User: What is the target, and where does this 91-residue minibinder sit on it?

Target sequence: MGARHIACVGDLTTTGGVVLPHGANTTLLFGRRTAIIGGMATCLACKGVGTIAKSGGARRLIGDGKEVALHDDIVQCACPSPPKVIAGQHDSSYTDQA

Starting binder sequence: DQQAMAAVLEANFELMMRAMEKMGAESPEFYEEFMEVLMNAAERILPGKKRRKFRKLFRSYRRRFKKSKKYKEFMRLFRRFHEEIRKAARQ

Predicted structure:
């Protein structure tokens, strides 16, 4: 039950969607903005835009007052089974449980 | 195939446009982040030769996007860029 990779703006989702910019001044990882809980992602399955929510543990790194999203966090959209965020970078992780 | 990949790119483009309208983006840095997201998606979806053509088109529009100071001006250019992508995808 280790750390999960930190998600970034531009990462894909399991339904072919993309994590969208959020406007907050969060940390950059390899030139890309970290993703946030409450940020948006597109979903090609339901053809809509959803909101990124926590999956797994609730503990998060905080950037610019926002909680950072992790690999396998979900996209709350119209899909009956929520899509998951796929972290594209594999060098930075965070342990979401105490 | 090429048609399916172009449809995926176009669908994400449409959804990105809706998201930007909802967010009310007014910062040049925010506009640049959307363009970078679009470029990254295109690089993951398009095959080699089309990826290079898209990158070339993207560079020509990126300079104009960087000069945009107002939301309406940015959205106008973004819509024009989207239409060029749709035309390229149909070919």
């Amino acid at each position: 039950m280790g750390a999960r990779h930190i998600a970034c703006v531009g990462d894909l989702t399991t339904t072919g969607g993309v994590v969208l910019p959020h406007g907050a001044n969060t940390t950059l990882l390899f030139g890309r903005r970290t993703a946030i809980i409450g940020g948006m992602a597109t979903c090609l399955a339901c053809k809509g835009v959803g909101t990124i929510a926590k999956s797994g543990g609730a503990r998060r790194l905080i950037g610019d007052g926002k909680e950072v999203a992790l690999h396998d966090d979900i996209v709350q959209c119209a899909c009956p089974s929520p899509p998951k965020v796929i972290a594209g970078q594999h060098d930075s992780s965070y342990t979401d449980q105490a | 195939d090429q048609q399916a990949m172009a449809a995926v790119l176009e669908a994400n483009f449409e959804l990105m446009m809706r998201a930007m309208e909802k967010m009310g983006a007014e910062s040049p840095e925010f506009y640049e982040e959307f363009m970078e997201v679009l470029m990254n998606a295109a690089e993951r979806i398009l095959p080699g030769k089309k990826r290079r053509k898209f990158r070339k088109l993207f560079r020509s529009y990126r300079r104009r996007f960087k000069k945009s100071k107002k939301y309406k001006e940015f959205m106008r250019l973004f819509r024009r860029f989207h239409e060029e992508i749709r035309k390229a995808a149909r070919q």

Expert: The target is a PAAR motif-containing protein from Andreprevotia lacus DSM 23236. Its site spans strands and loops: the binder's first helix lies against target Thr42, Leu44, Lys47 and Gly48, and its second against Gly10, Leu12 and Pro21. All structures and outcomes here are computed, not measured. Each variant is compared with the template, the best design so far.

User: What do the binder mutations L15E, A19L and F34Y do together?

Expert: The variant is predicted to bind far more weakly, with no reliable pose. In the template, Leu15 rests on target Thr42, Lys47 and Gly48, Ala19 grazes Leu20, Met40 and Val49, and Phe34 meets Pro21. Burying a charge at position 15 could be costly, but the three effects cannot be separated.

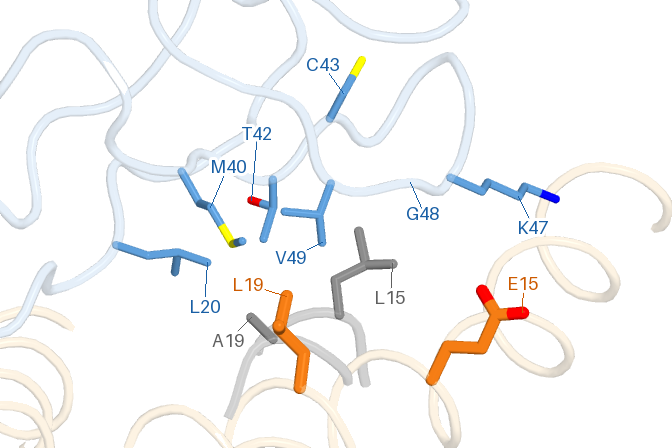
L15E and A19L overlaid on the template's pose near target Thr42, Lys47 and Val49, with old side chains gray, new ones orange and target residues blue. In every panel, a dashed line is a polar contact in that particular model; some don't hold up in repeat predictions, and the text doesn't count them.

User: What about N12G?

Expert: It ranks far lower, and its placement is uncertain. Binder Asn12 hydrogen-bonds to target Thr42 and the Gly16 backbone while touching Val18 and Leu44. Glycine has no side chain to do this and may also loosen the helix.

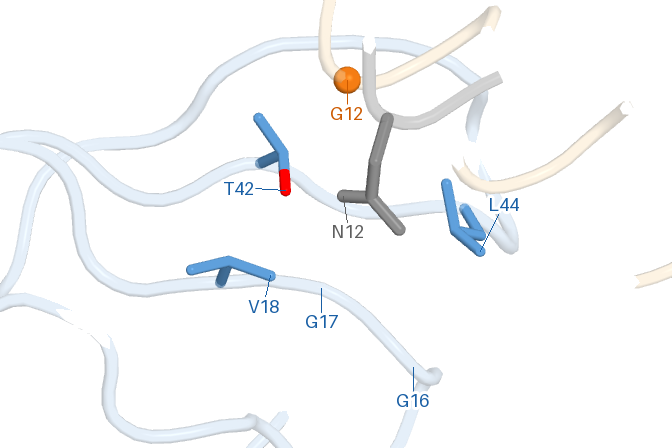
N12G overlaid on the template's pose near target Gly16, Thr42 and Leu44.

User: And R18Y with N40K?

Expert: The predicted effect is negative, and no dependable pose emerges. Binder Arg18 hydrogen-bonds to the backbone of target Lys47, which tyrosine may not manage. Binder Asn40 skims target Arg32, which could repel a lysine.

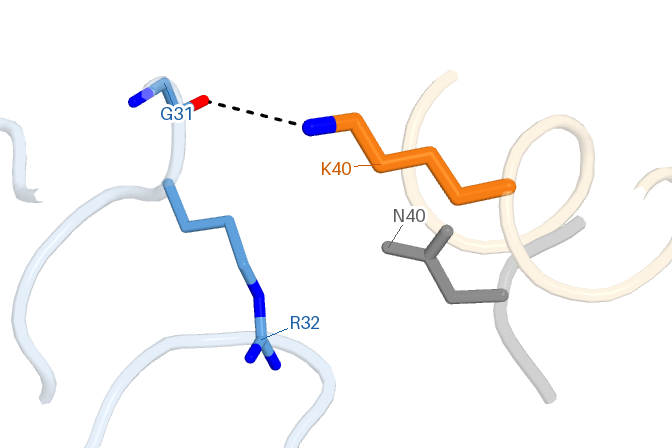
N40K near target Gly31 and Arg32.

User: How does L15F with A19L fare?

Expert: It ranks far lower, without a trustworthy pose. Both binder side chains stay hydrophobic but grow, so crowding around target Thr42, Gly48 and Val49 is plausible.

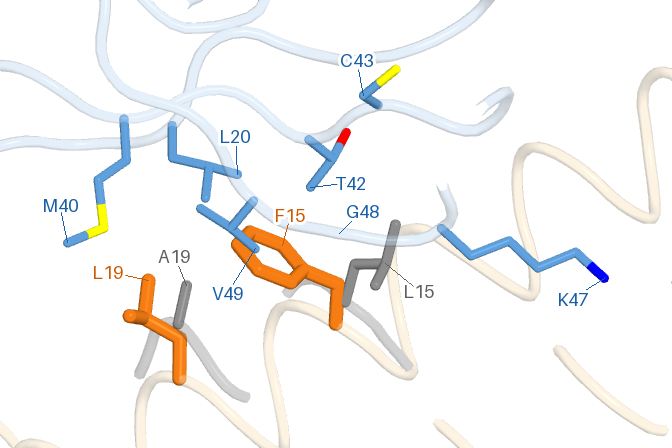
L15F and A19L overlaid on the template's pose near target Thr42, Gly48 and Val49.

User: And L15N alone?

Expert: Predicted binding is far weaker, and the pose is unresolved. This isolates binder position 15. Asparagine is near leucine in size but polar, suggesting that the patch at target Thr42, Lys47 and Gly48 needs a nonpolar partner.

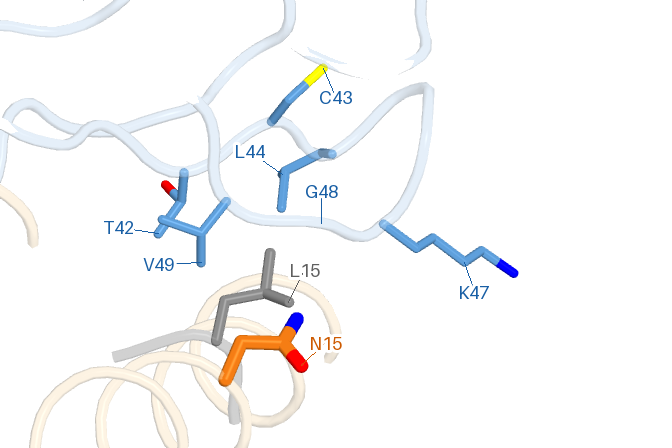
L15N overlaid on the template's pose near target Thr42, Lys47 and Gly48.

User: What happens with L15W, M23V and F30W?

Expert: The predicted effect is strongly negative, with no settled pose. Besides replacing Leu15, this shortens binder Met23, which touches target Met40, and enlarges binder Phe30, which lies on Pro21 and Gly23. Tryptophan may be too bulky at either position.

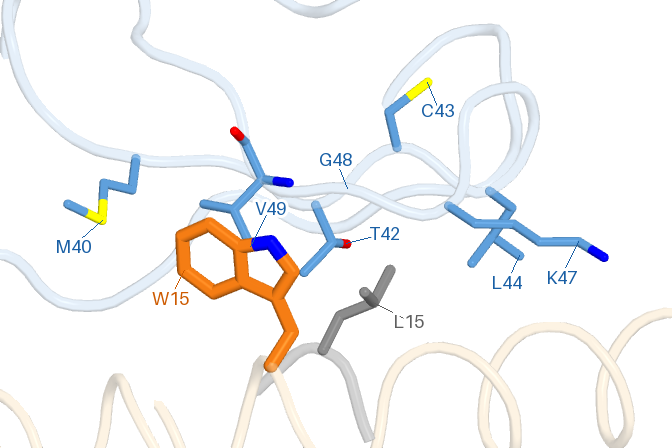
L15W overlaid on the template's pose near target Thr42, Lys47 and Gly48.

User: What does A41M do?

Expert: It is predicted to bind more tightly and becomes the template. Binder Ala41 hardly reaches target Val18, whereas methionine packs against it, probably filling a hydrophobic gap. Binder Arg44 also no longer sits close to the like charge of target Arg32.

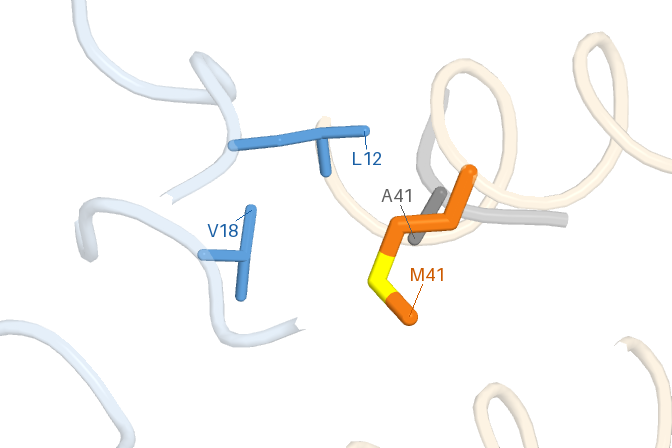
A41M near target Leu12 and Val18.

User: How about A19L with E33I?

Expert: The pair ranks far lower. Binder Ile33 still touches target Pro21 but cannot keep Glu33's salt bridge with Arg33. Binder Leu19 reaches target Met40, and contacts with Val18 and Leu20 appear, yet binder Leu15, Met23 and Phe30 lose target Gly48, Met40 and Pro21 respectively. Every variant with A19L ranks far lower, hinting at crowding, though none isolates it.

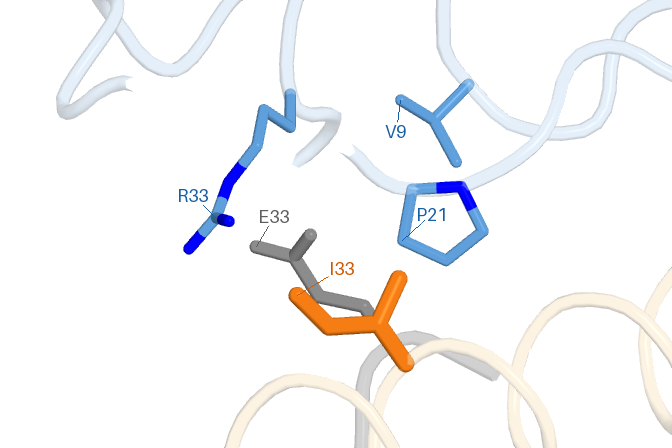
E33I near target Pro21 and Arg33.

User: And N12W, A19G and V37R?

Expert: This variant is predicted to bind far more weakly and cannot be placed reliably. It removes binder Asn12's hydrogen-bonding amide and puts a flexible glycine in the helix. It also introduces a long, charged side chain where binder Val37 nestles against target Gly10, Val18 and Pro21. Any of these could contribute.

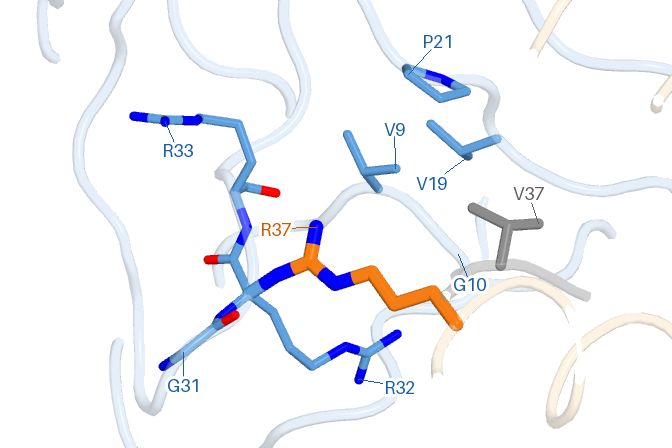
V37R near target Gly10, Pro21 and Arg32.

User: What comes of E33Y, F34K and R44S?

Expert: The predicted effect is strongly negative, leaving the pose in doubt. The binder gives up the acid that pairs with target Arg33, an aromatic ring on Pro21 and a long side chain lying on Leu12. Their individual costs are unknown.

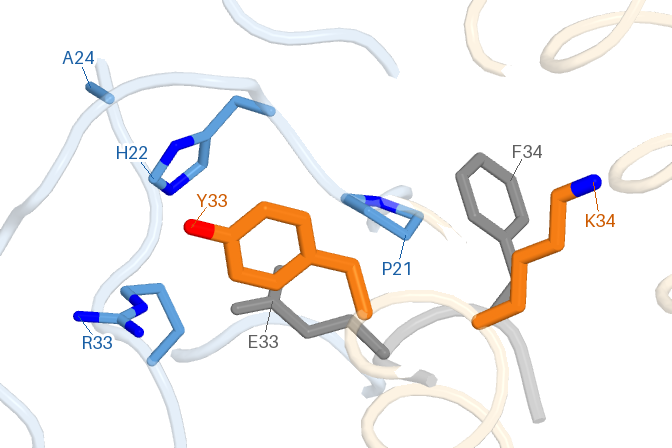
E33Y and F34K near target Pro21 and Arg33.

User: What about F30Y with N40M?

Expert: It ranks higher, and both mutations enter the template. Binder Tyr30 keeps the ring against target Pro21, His22 and Gly23 and adds a hydrogen bond to the Pro21 backbone. Binder Met40 packs against target Gly10 and Arg32, where asparagine only brushes Arg32, so length without charge may suit this spot. Binder Arg44 gains a hydrogen bond to the Gly10 backbone, while Met41 loses Val18. Neither mutation can take sole credit.

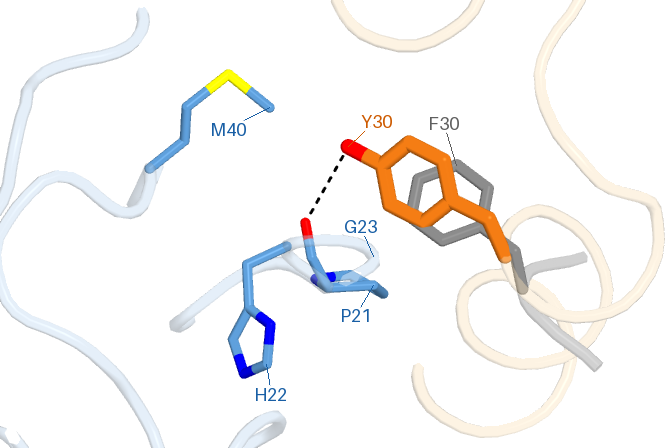
F30Y near target Pro21, His22 and Gly23.

User: And A11W, L15H and V37T?

Expert: Predicted binding is far weaker, with no credible pose. Tryptophan may crowd target Leu44, which binder Ala11 already touches. Histidine and threonine bring polarity to the hydrophobic contacts of binder Leu15 and Val37, though the cause is not isolated.

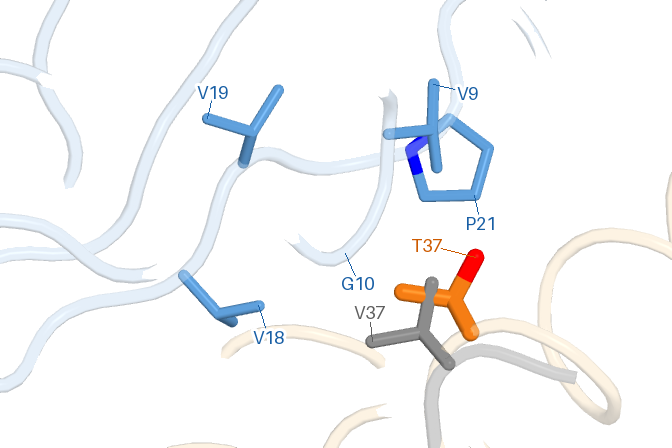
V37T near target Gly10, Val18 and Pro21.

User: How do V8A, M23E and M39L fare?

Expert: The predicted effect is positive, so all three join the template. Shrinking binder Val8 eases it off target Leu44, which binder Asn12 now touches. Binder position 23 only skims target Met40 before and after, and position 39 has no lasting contact. Binder Tyr30 loses its hydrogen bond, so the contacts do not readily explain the gain.

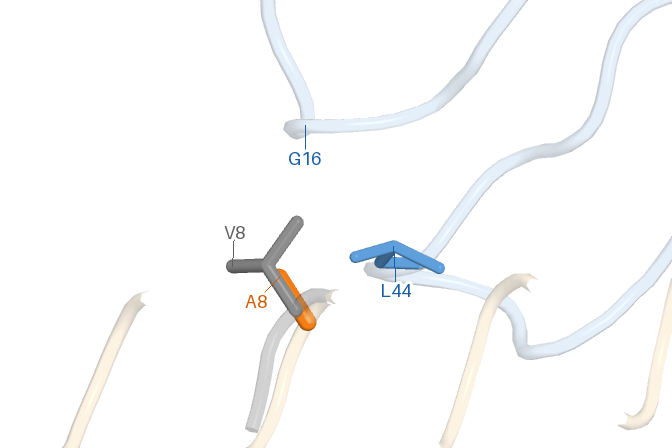
V8A near target Gly16 and Leu44.

User: What does E43M do?

Expert: It ranks about level, and the template stays. Neither glutamate nor methionine at binder position 43 makes lasting contact with the target.

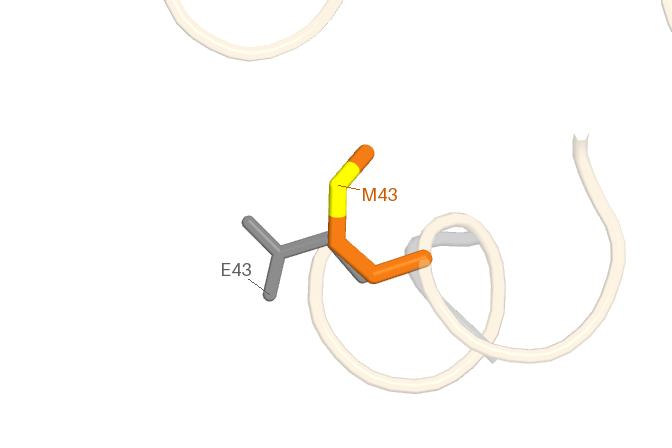
E43M, with no target residue close enough to draw.

User: And M16I with R80E?

Expert: This variant is predicted to bind more weakly. Binder Ile16 packs against target Leu20, which methionine only grazes, but binder Val37 loses target Gly10. The branched isoleucine may shift the helices. Binder position 80 stays off the interface, though its charge reversal could matter indirectly.

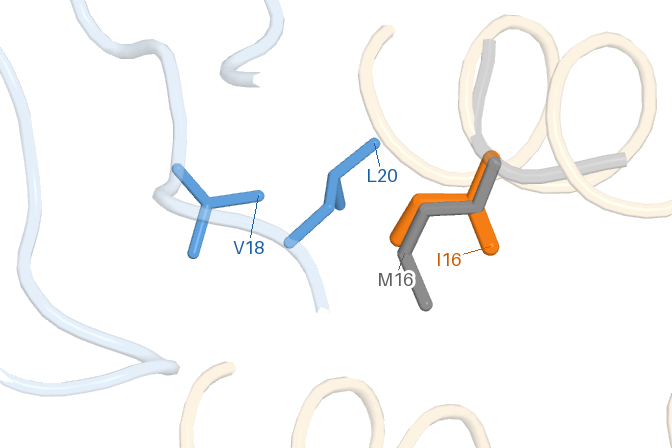
M16I near target Val18 and Leu20.

User: What about A11L with M16I?

Expert: It ranks far lower. Binder Leu11 extends alanine's contact with target Leu44 to Lys47, and Ile16 again meets Leu20 while Val37 loses Gly10. The steeper drop suggests that bulk at position 11 adds a penalty, although A11L is not tested alone.

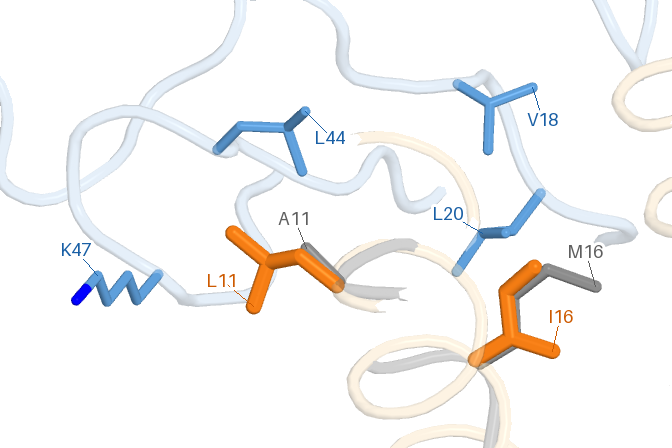
A11L and M16I near target Leu20, Leu44 and Lys47.

User: And L9F, K22R and E43M?

Expert: The predicted effect is about neutral, so none is kept. Binder positions 9 and 43 stay clear of the target, and Arg22 gains only a glancing touch on target Met40 and Val49.

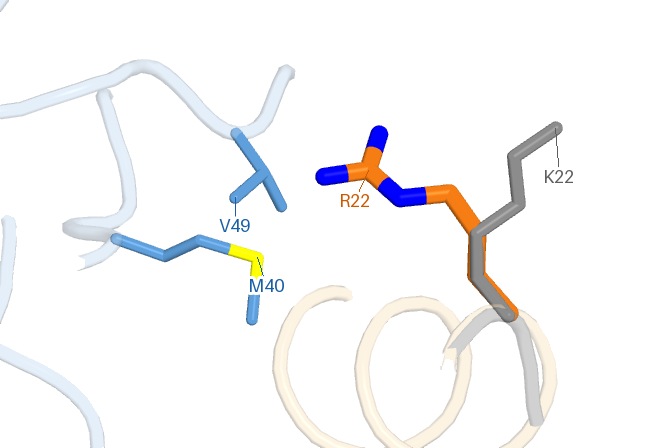
K22R near target Met40 and Val49.

User: Which design is best overall?

Expert: The template carrying V8A, M23E, F30Y, M39L, N40M and A41M ranks far higher than the start, with a confidently predicted interface.

Final binder sequence: DQQAMAAALEANFELMMRAMEKEGAESPEYYEEFMEVLLMMAERILPGKKRRKFRKLFRSYRRRFKKSKKYKEFMRLFRRFHEEIRKAARQ

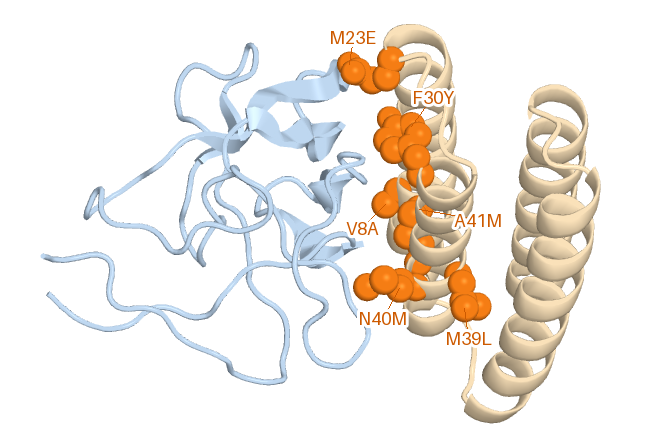
The final complex, with the target pale blue, the binder pale orange and side chains that differ from the start as orange spheres.

User: What does this target want from a binder?

Expert: On the first helix, the predictions favor Asn12, hydrogen-bonding to target Thr42 and the Gly16 backbone, and a medium-sized hydrophobic Leu15 against Thr42, Lys47 and Gly48. Single mutations support both. Grouped mutations suggest keeping alanine at binder positions 11 and 19.

On the second helix, methionine at position 41 helps on its own, although its contact with target Val18 does not persist. With less direct evidence, the predictions favor aromatic rings at 30 and 34 around target Pro21, an acid at 33 facing Arg33, and a compact nonpolar valine at 37. They also favor methionine at 40 against target Gly10 and Arg32, and arginine at 44 reaching Leu12 and the Gly10 backbone.

They argue against removing binder Asn12's amide or making position 15 polar and, more tentatively, against bulk at 11, 15 or 19, isoleucine at 16 and polarity at 37. Extra contacts at one spot can come with losses elsewhere along the two helices.